Biochemist: Which surface of the target, sirohydrochlorin cobaltochelatase from Alcanivoracaceae, does this nanobody cover?

The target sequence is: MSKALLIMAHGSRSETANDEFRVLVNTVAESGPGAGQEYVAVLPCFLELANPSLIEAIQQLEHQPVKTVQLYPLFFNKGKHVGRDIPAQVEDARQRFPDLSIELLEYFGNAHGLTSLILQHVGEQA

The starting nanobody is: EVQLVESGGGLVKPGGSLRLSCAASGRTLIIFALAWFRQAPGKEREFVSAIRSSGKTHYADSVKGRFTISRDNAKNSLYLQMNSLRAEDTAVYYCAALLTYIKDYRKENFDYWGQGTLVTVSS

Here is the predicted structure of the unmutated complex.
Amino acid sequence: MSKALLIMAHGSRSETANDEFRVLVNTVAESGPGAGQEYVAVLPCFLELANPSLIEAIQQLEHQPVKTVQLYPLFFNKGKHVGRDIPAQVEDARQRFPDLSIELLEYFGNAHGLTSLILQHVGEQA
Amino acid sequence: EVQLVESGGGLVKPGGSLRLSCAASGRTLIIFALAWFRQAPGKEREFVSAIRSSGKTHYADSVKGRFTISRDNAKNSLYLQMNSLRAEDTAVYYCAALLTYIKDYRKENFDYWGQGTLVTVSS
């Protein structure tokens, strides 16, 4: 069963900031299958202010044998975006692409390991 | 937008060597997977080699051991060192860039293309 992972950021009017995010997404992709998952594509997308949108990122998969798309919001807080805007975009995507299984994953800020990562990273800067 | 310009093509005898360059402008290449493709007369464009932003490389079986792909992010350039050239290596060589991570190196997945540089391997 072929999967694609879409990692979403808010987006920025600064393309330098957007490119920094794109580098992160490529680094994640090239770090191997992670947790036993093998993705045929790992794509950046943006809620607003930058391309691609969620819909545009899914369209980039048209030549891939993808049945499942997982969307991972790289957001620190739930807020209005994670709680309302992103779920609304996912529902729109499900209507536009009825042959895909589109899964909304929990956002980055809800990761159980985040506290440890923060402490480790702070400690490394001694 | 990104512009890609190949150079270094030419005529070379079998067994010889040639180094192709691809200079990029408009955006830094560090965010791309980069590749060389080639197209011989009357044939479809085929994959030659790729290098990812991590530095991981891939080669078509027909060139493995003879060609070496490399990138220089400071110079915003991609290179292909071609050794032990054969007549079947004669083709127009194209530089290509892919902004996203797609596992397969099919020509349909690449976002940007150069105009090509001709390599002729002939006695």
């Amino acid at each position: 069963m072929s999967k694609a992972l879409l990692i979403m950021a808010h987006g920025s009017r600064s393309e330098t900031a957007n490119d920094e995010f794109r580098v992160l997404v490529n680094t994640v992709a090239e770090s191997g299958p992670g947790a036993g998952q093998e993705y045929v594509a790992v794509l950046p997308c943006f809620l607003e202010l930058a391309n691609p949108s969620l819909i545009e990122a899914i369209q980039q998969l048209e030549h891939q044998p993808v049945k499942t798309v997982q969307l991972y919001p790289l957001f620190f807080n739930k807020g209005k975006h994670v709680g309302r805007d992103i779920p609304a975009q996912v529902e729109d995507a499900r209507q536009r692409f009825p042959d895909l299984s589109i899964e909304l994953l929990e956002y980055f800020g809800n990761a159980h390991g985040l506290t440890s990562l923060i402490l480790q990273h702070v400690g490394e800067q001694a | 937008e990104v512009q890609l310009v190949e150079s270094g093509g030419g005529l070379v005898k079998p067994g010889g060597s040639l180094r192709l360059s691809c200079a990029a402008s408009g955006r830094t290449l560090i965010i791309f997977a980069l590749a060389w493709f080639r197209q011989a007369p009357g044939k479809e464009r085929e994959f030659v080699s790729a290098i990812r932003s991590s530095g991981k490389t891939h080669y078509a079986d027909s060139v493995k051991g003879r060609f070496t792909i490399s990138r220089d992010n400071a110079k915003n350039s991609l290179y292909l060192q071609m050794n032990s050239l054969r007549a079947e290596d004669t083709a127009v060589y194209y530089c290509a860039a892919l902004l996203t991570y797609i596992k397969d190196y099919r020509k349909e997945n690449f976002d940007y293309w150069g105009q090509g540089t001709l390599v002729t391997v002939s006695s």

Structural biologist: It covers a helix face, a neighboring strand edge and nearby loops. The structures and binding effects are all computed, not measured, and may be mistaken. Numbering is sequential along each chain, with no antibody scheme.

Biochemist: The starting binder is our running best. What happens with the CDR3 mutations L99I and I102A?

Structural biologist: L99 rests against target R22, and I102 against target Q64. The variant is a much poorer predicted binder, with no reliable placement on the target. Moving one side chain's branch point and shortening the other may loosen the packing.

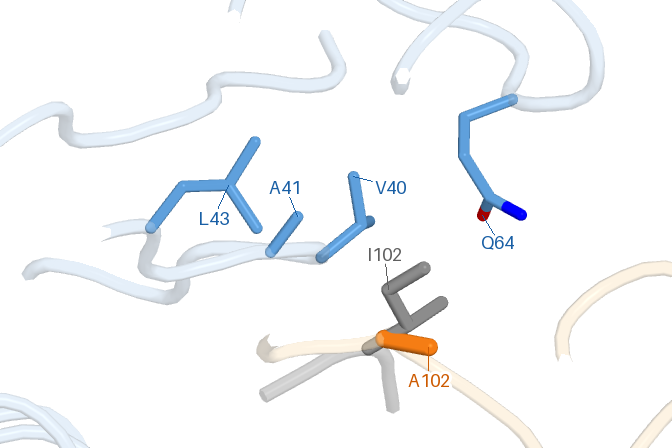
Binder I102A is laid onto the earlier design's pose, with the old side chain gray, the new one orange and target V40, A41, L43 and Q64 blue. Dashes in these pictures mark polar contacts in a single prediction; the description keeps to bonds found in a majority of the models.

Biochemist: What about Y101K with K103H?

Structural biologist: Y101 touches target A29, E30, A41 and V42, pairing backbones with V42. K103 pairs likewise with target V40 and forms a salt bridge with target E38. This gives a far poorer predicted binder, whose position is uncertain. Putting a charge where an aromatic ring packs may be costly.

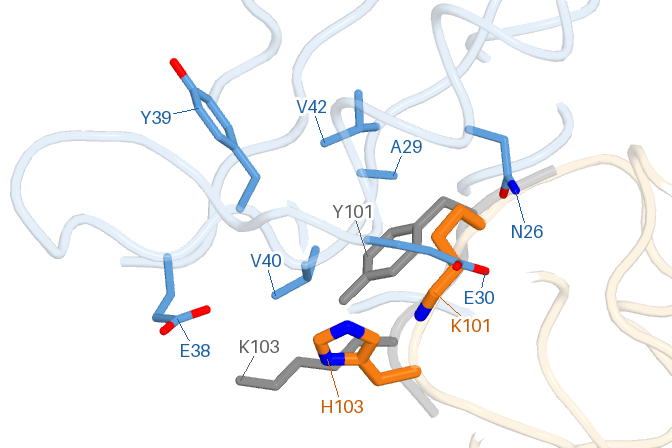
Binder Y101K and K103H are shown with target A29, E30, E38, V40 and V42.

Biochemist: How does the step with T100A and N109Y go?

Structural biologist: T100 lies against target L43 and P44, while N109 hydrogen-bonds to target Q64. It is a comparable predicted binder, so neither mutation is kept. A100 only grazes target L43 and Q60, whereas Y109 both packs against and hydrogen-bonds to target H63 and Q64. Binder D104 gains a hydrogen bond to Q64, and binder R106 trades its bond to H63 for packing. Gains and losses may cancel.

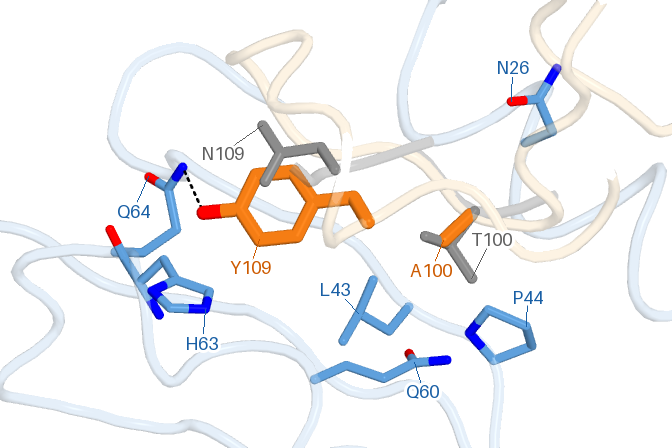
Binder N109Y and T100A appear with target L43, P44, Q60, H63 and Q64.

Biochemist: And Y101A together with I102F?

Structural biologist: Y101 spans the target's helix and strand, and I102 meets target Q64. The result is a much poorer predicted binder that finds no dependable pose. Alanine probably leaves the tyrosine's space empty, and a ring next door may not substitute.

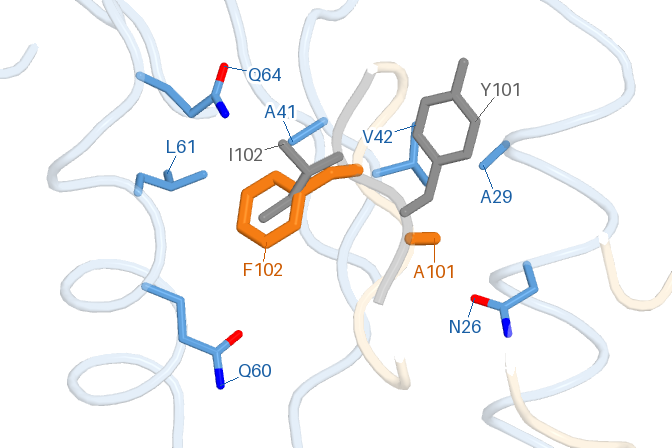
Binder Y101A and I102F are drawn with target A29, A41, V42 and Q64.

Biochemist: What do R52S and Y101H do?

Structural biologist: R52, in CDR2, leans on target E30, which Y101 also touches. They make a far poorer predicted binder, without a trustworthy interface. Histidine is smaller and more polar than tyrosine, and serine removes a positive charge beside a glutamate; either could matter.

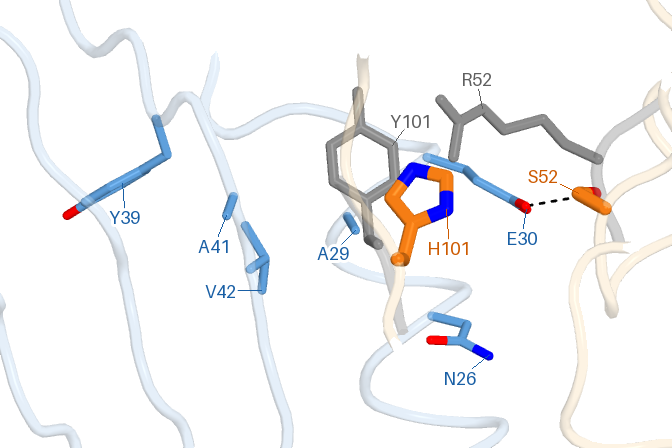
Binder Y101H and R52S are shown near target A29, E30, A41 and V42.

Biochemist: Suppose R52S comes with R106G instead.

Structural biologist: Besides R52's contact with target E30, this changes a residue that hydrogen-bonds to the backbone of target H63. The pair yields a much poorer predicted binder, and its docking is unresolved. Losing both arginines may reduce attraction to this acidic target, and glycine may loosen CDR3.

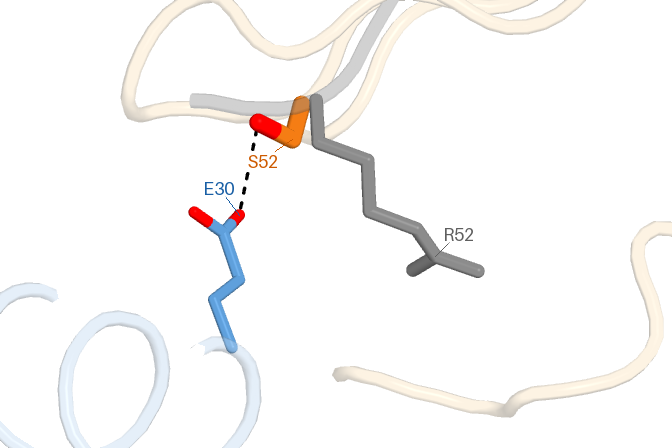
Binder R52S is shown beside target E30.

Biochemist: How about Y101M and I102F?

Structural biologist: Y101's ring lies by target A29 and V42, and I102 by target Q64. This too is a far poorer predicted binder, with no clear pose. Methionine is hydrophobic but lacks a flat ring, so shape may count, although the bulkier phenylalanine could also be responsible.

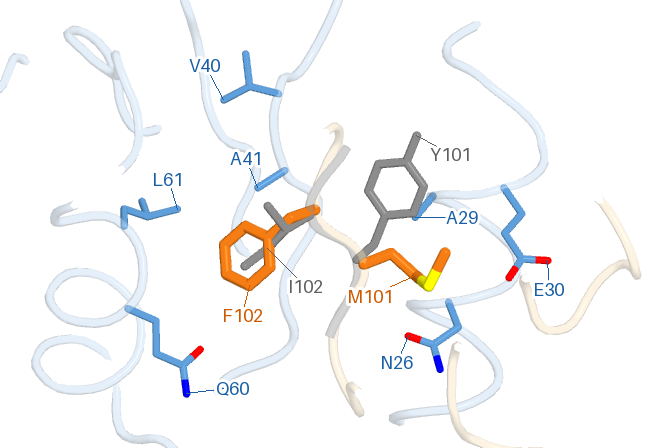
Binder Y101M and I102F appear with target A29, E30, A41, Q60 and L61.

Biochemist: What follows from Y101G with I102Y?

Structural biologist: Y101 pairs its backbone with target V42, next to I102's contact with target Q64. Shifting the tyrosine along gives a much poorer predicted binder. No convincing complex emerges, perhaps because glycine removes packing and makes the paired backbone more flexible.

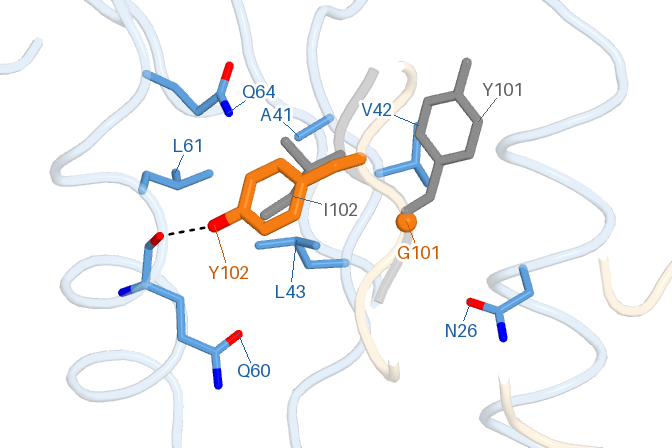
Binder Y101G and I102Y are drawn with target A41, V42, L43 and Q64.

Biochemist: And the step combining R27L and R52E?

Structural biologist: R27, in CDR1, forms a salt bridge with target D19 but sits near the like charge of target R22. R52 touches target E30. The variant is a far poorer predicted binder and cannot be placed reliably. Any relief near R22 is probably outweighed by losing the bridge or setting a negative charge beside E30.

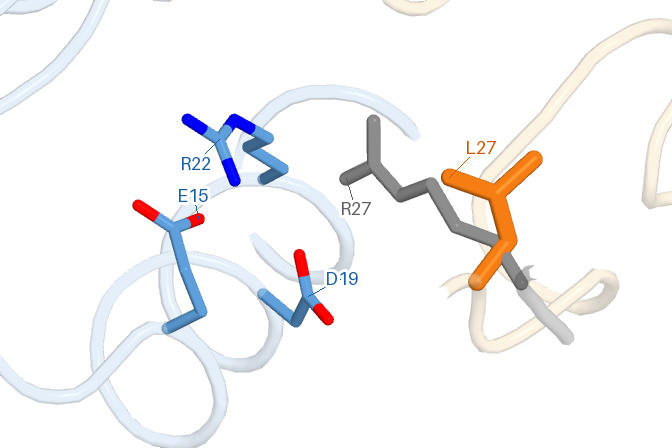
Binder R27L is shown with target E15, D19 and R22.

Biochemist: What about R52T plus L99Y?

Structural biologist: Both original residues contact the target helix, R52 at E30 and L99 at R22. A much poorer predicted binder results, its orientation unsettled. Threonine lacks arginine's reach and charge, while tyrosine may crowd the leucine's site.

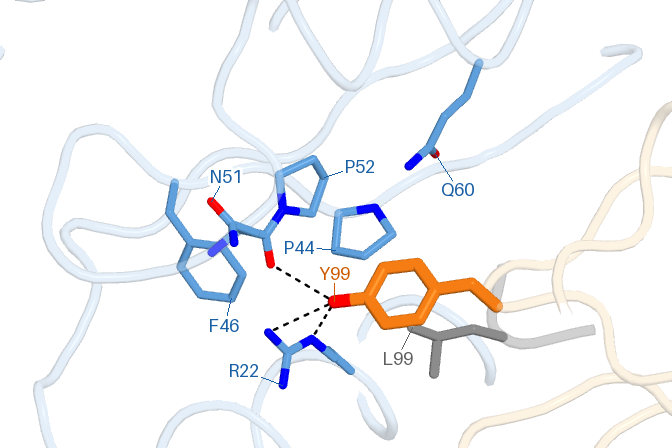
Binder L99Y appears among target R22, P44, F46, N51, P52 and Q60.

Biochemist: How do Y101Q and I102V fare?

Structural biologist: Y101 nestles against target A29, A41 and V42, with I102 against target Q64. They give a far poorer predicted binder with no credible pose. Valine is a modest change, so I suspect the polar glutamine, but this step does not separate them.

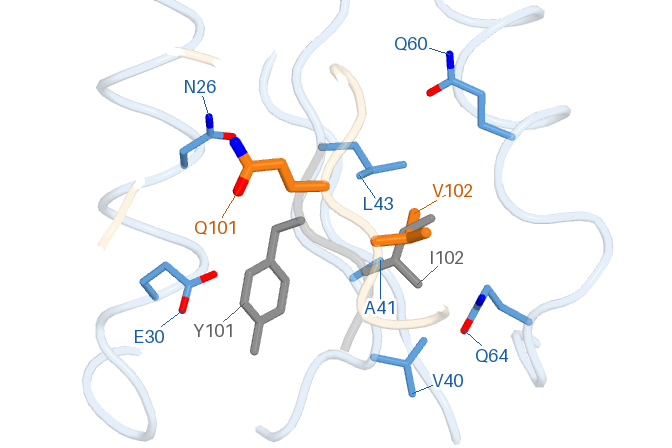
Binder Y101Q and I102V are shown with target E30, A41, L43 and Q64.

Biochemist: What happens with I102Q and N109S?

Structural biologist: Both positions engage target Q64, I102 through packing and N109 through a hydrogen bond. This is a much poorer predicted binder, and its contacts are uncertain. Replacing the hydrophobic group while shortening the hydrogen-bonding partner may weaken that side of the interface.

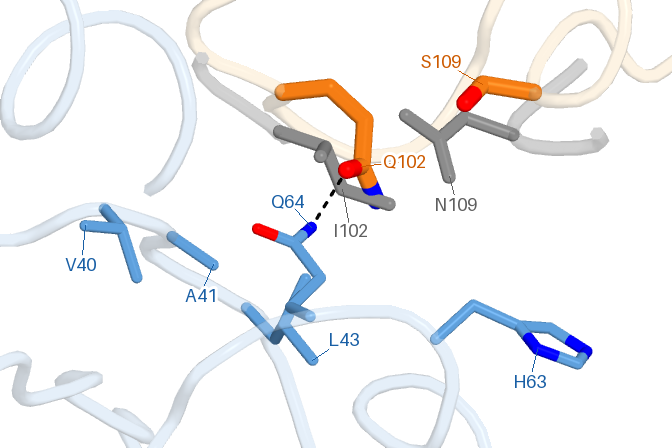
Binder I102Q and N109S are drawn with target L43, H63 and Q64.

Biochemist: And R52T paired with R106F?

Structural biologist: R52 meets target E30, and R106 bonds to target H63's backbone. Their replacement makes a far poorer predicted binder, lacking a well-defined pose. The recurring loss of R52 looks suspicious, though a second mutation again clouds the cause.

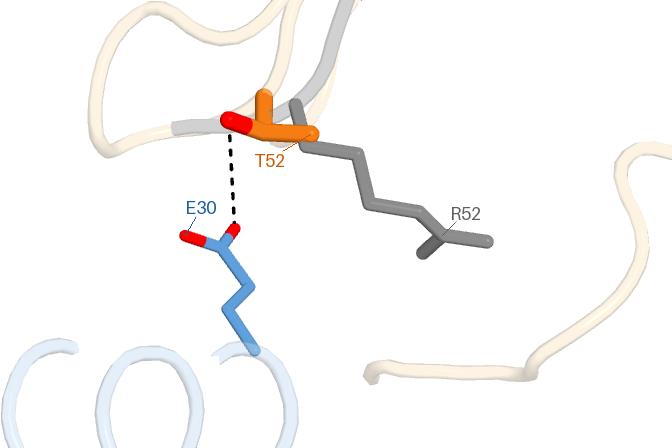
Binder R52T is shown next to target E30.

Biochemist: What do R52G and S53P do to CDR2?

Structural biologist: R52 lies along target E30 and S53 hydrogen-bonds to it. The variant is a much poorer predicted binder, with no secure placement. Flexible glycine beside rigid proline could reshape the loop, besides removing both side-chain contacts.

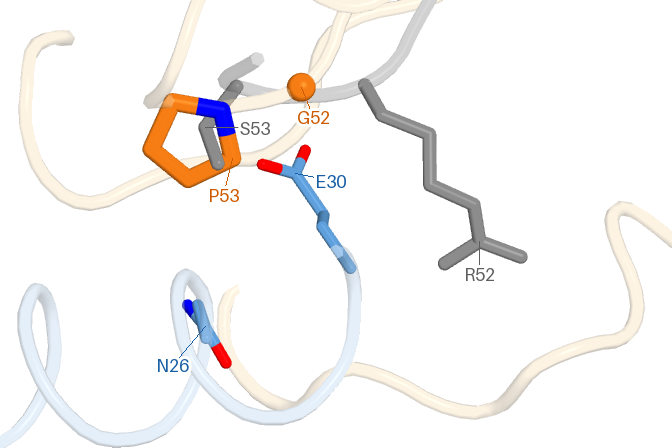
Binder S53P and R52G appear with target N26 and E30.

Biochemist: How about I31L with K103P?

Structural biologist: I31 touches target V23 and makes a backbone hydrogen bond to target N26. K103 engages target E38 and the V40 backbone. This is a far poorer predicted binder whose pose stays unclear. Proline has no backbone NH and bends the chain, so it plausibly disrupts pairing with V40.

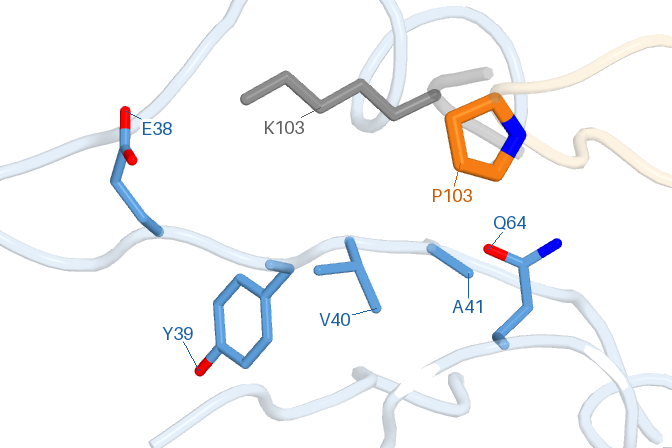
Binder K103P is drawn with target E38, Y39, V40 and A41.

Biochemist: What comes of S53R and R106I?

Structural biologist: S53 hydrogen-bonds to target E30, and R106 to target H63's backbone. The variant is a better predicted binder and becomes the running best. R53 reaches along the target helix, lying against V23 and N26, hydrogen-bonding to T27 and making a backbone hydrogen bond to E30. I106 only brushes target H63 and Q64. Arginine's longer reach may explain the gain, though neither mutation is tested alone.

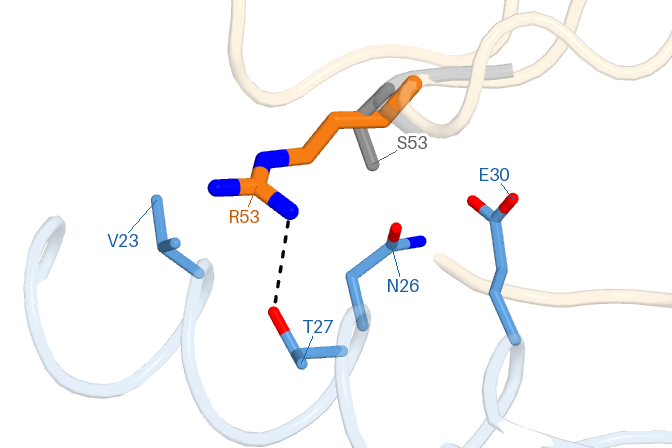
Binder S53R is shown with target V23, N26, T27 and E30.

Biochemist: On that background, what about L29S and K103R?

Structural biologist: Binder L29 has no steady target contact; K103 has its salt bridge to target E38 and its contacts with target V40. This step gives a much better predicted binder, and both mutations join the running best. S29 skims target V23, while R103 keeps the V40 pairing and packing but lacks the bridge. Binder R27 gains a salt bridge to target E15, and binder I30 gains packing against target D19 and a backbone hydrogen bond to target N26. Binder R53 loses its V23, N26 and E30 contacts. A small polar serine may let CDR1 settle against the helix, but the credit cannot be divided.

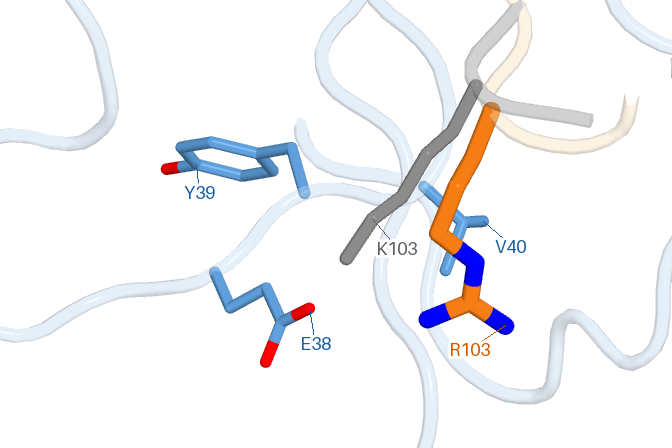
Binder K103R appears beside target E38, Y39 and V40.

Biochemist: And S54H with Y101V?

Structural biologist: S54 touches and hydrogen-bonds to target E30; Y101 now contacts target A29, V40, A41 and V42. Against the running best, this is a far poorer predicted binder. H54 retains the E30 contacts. V101 keeps A29 and V42, including the backbone pairing, but loses V40 and A41. Binder R52 also loses the salt bridge it makes with E30 in the running best. New hydrogen bonds from binder R103 to the target backbone at A29 and Y39, and binder I106's packing against target H63, apparently cannot compensate.

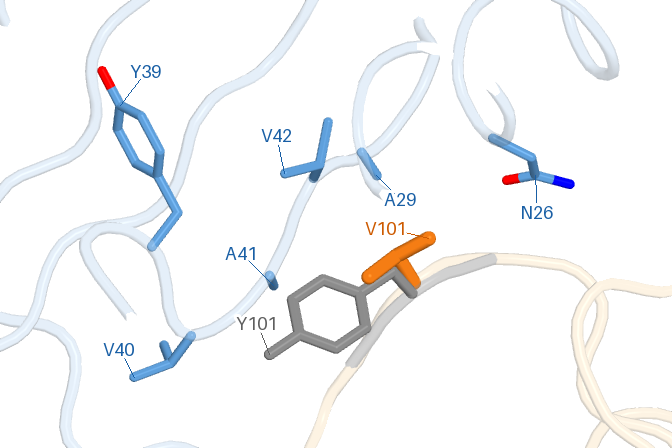
Binder Y101V is drawn with target A29, V40, A41 and V42.

Biochemist: Which design is best overall?

Structural biologist: The one carrying L29S, S53R, K103R and R106I. It is a much better predicted binder than the start, with a confidently modelled interface.

Its sequence is: EVQLVESGGGLVKPGGSLRLSCAASGRTSIIFALAWFRQAPGKEREFVSAIRRSGKTHYADSVKGRFTISRDNAKNSLYLQMNSLRAEDTAVYYCAALLTYIRDYIKENFDYWGQGTLVTVSS

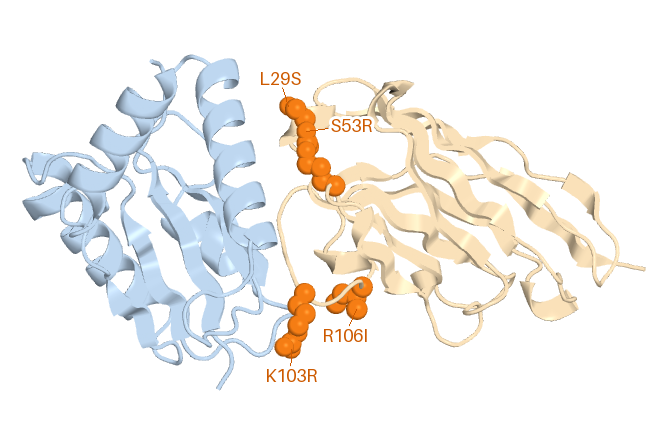
The whole final complex shows the target in pale blue, the binder in pale orange and side chains that differ from the start as orange spheres.

Biochemist: So what does this target want from a binder?

Structural biologist: Along the helix, the predictions favor positive and hydrogen-bonding partners for acidic residues: binder R27 for target E15 and D19, and binder R52 and S54 for target E30. Binder I30 and F32 add hydrophobic side chains there. Along the strand, they favor tyrosine at binder position 101, backbone pairing from Y101 and R103 to target V42 and V40, and an aliphatic I102 against target L43 and Q64.

They also favor S53R with R106I, and L29S with K103R, as pairs. They disfavor replacing binder Y101 or R52, or putting glycine or proline into these contact loops. Since mutations always come in pairs here, each single-position preference remains an inference.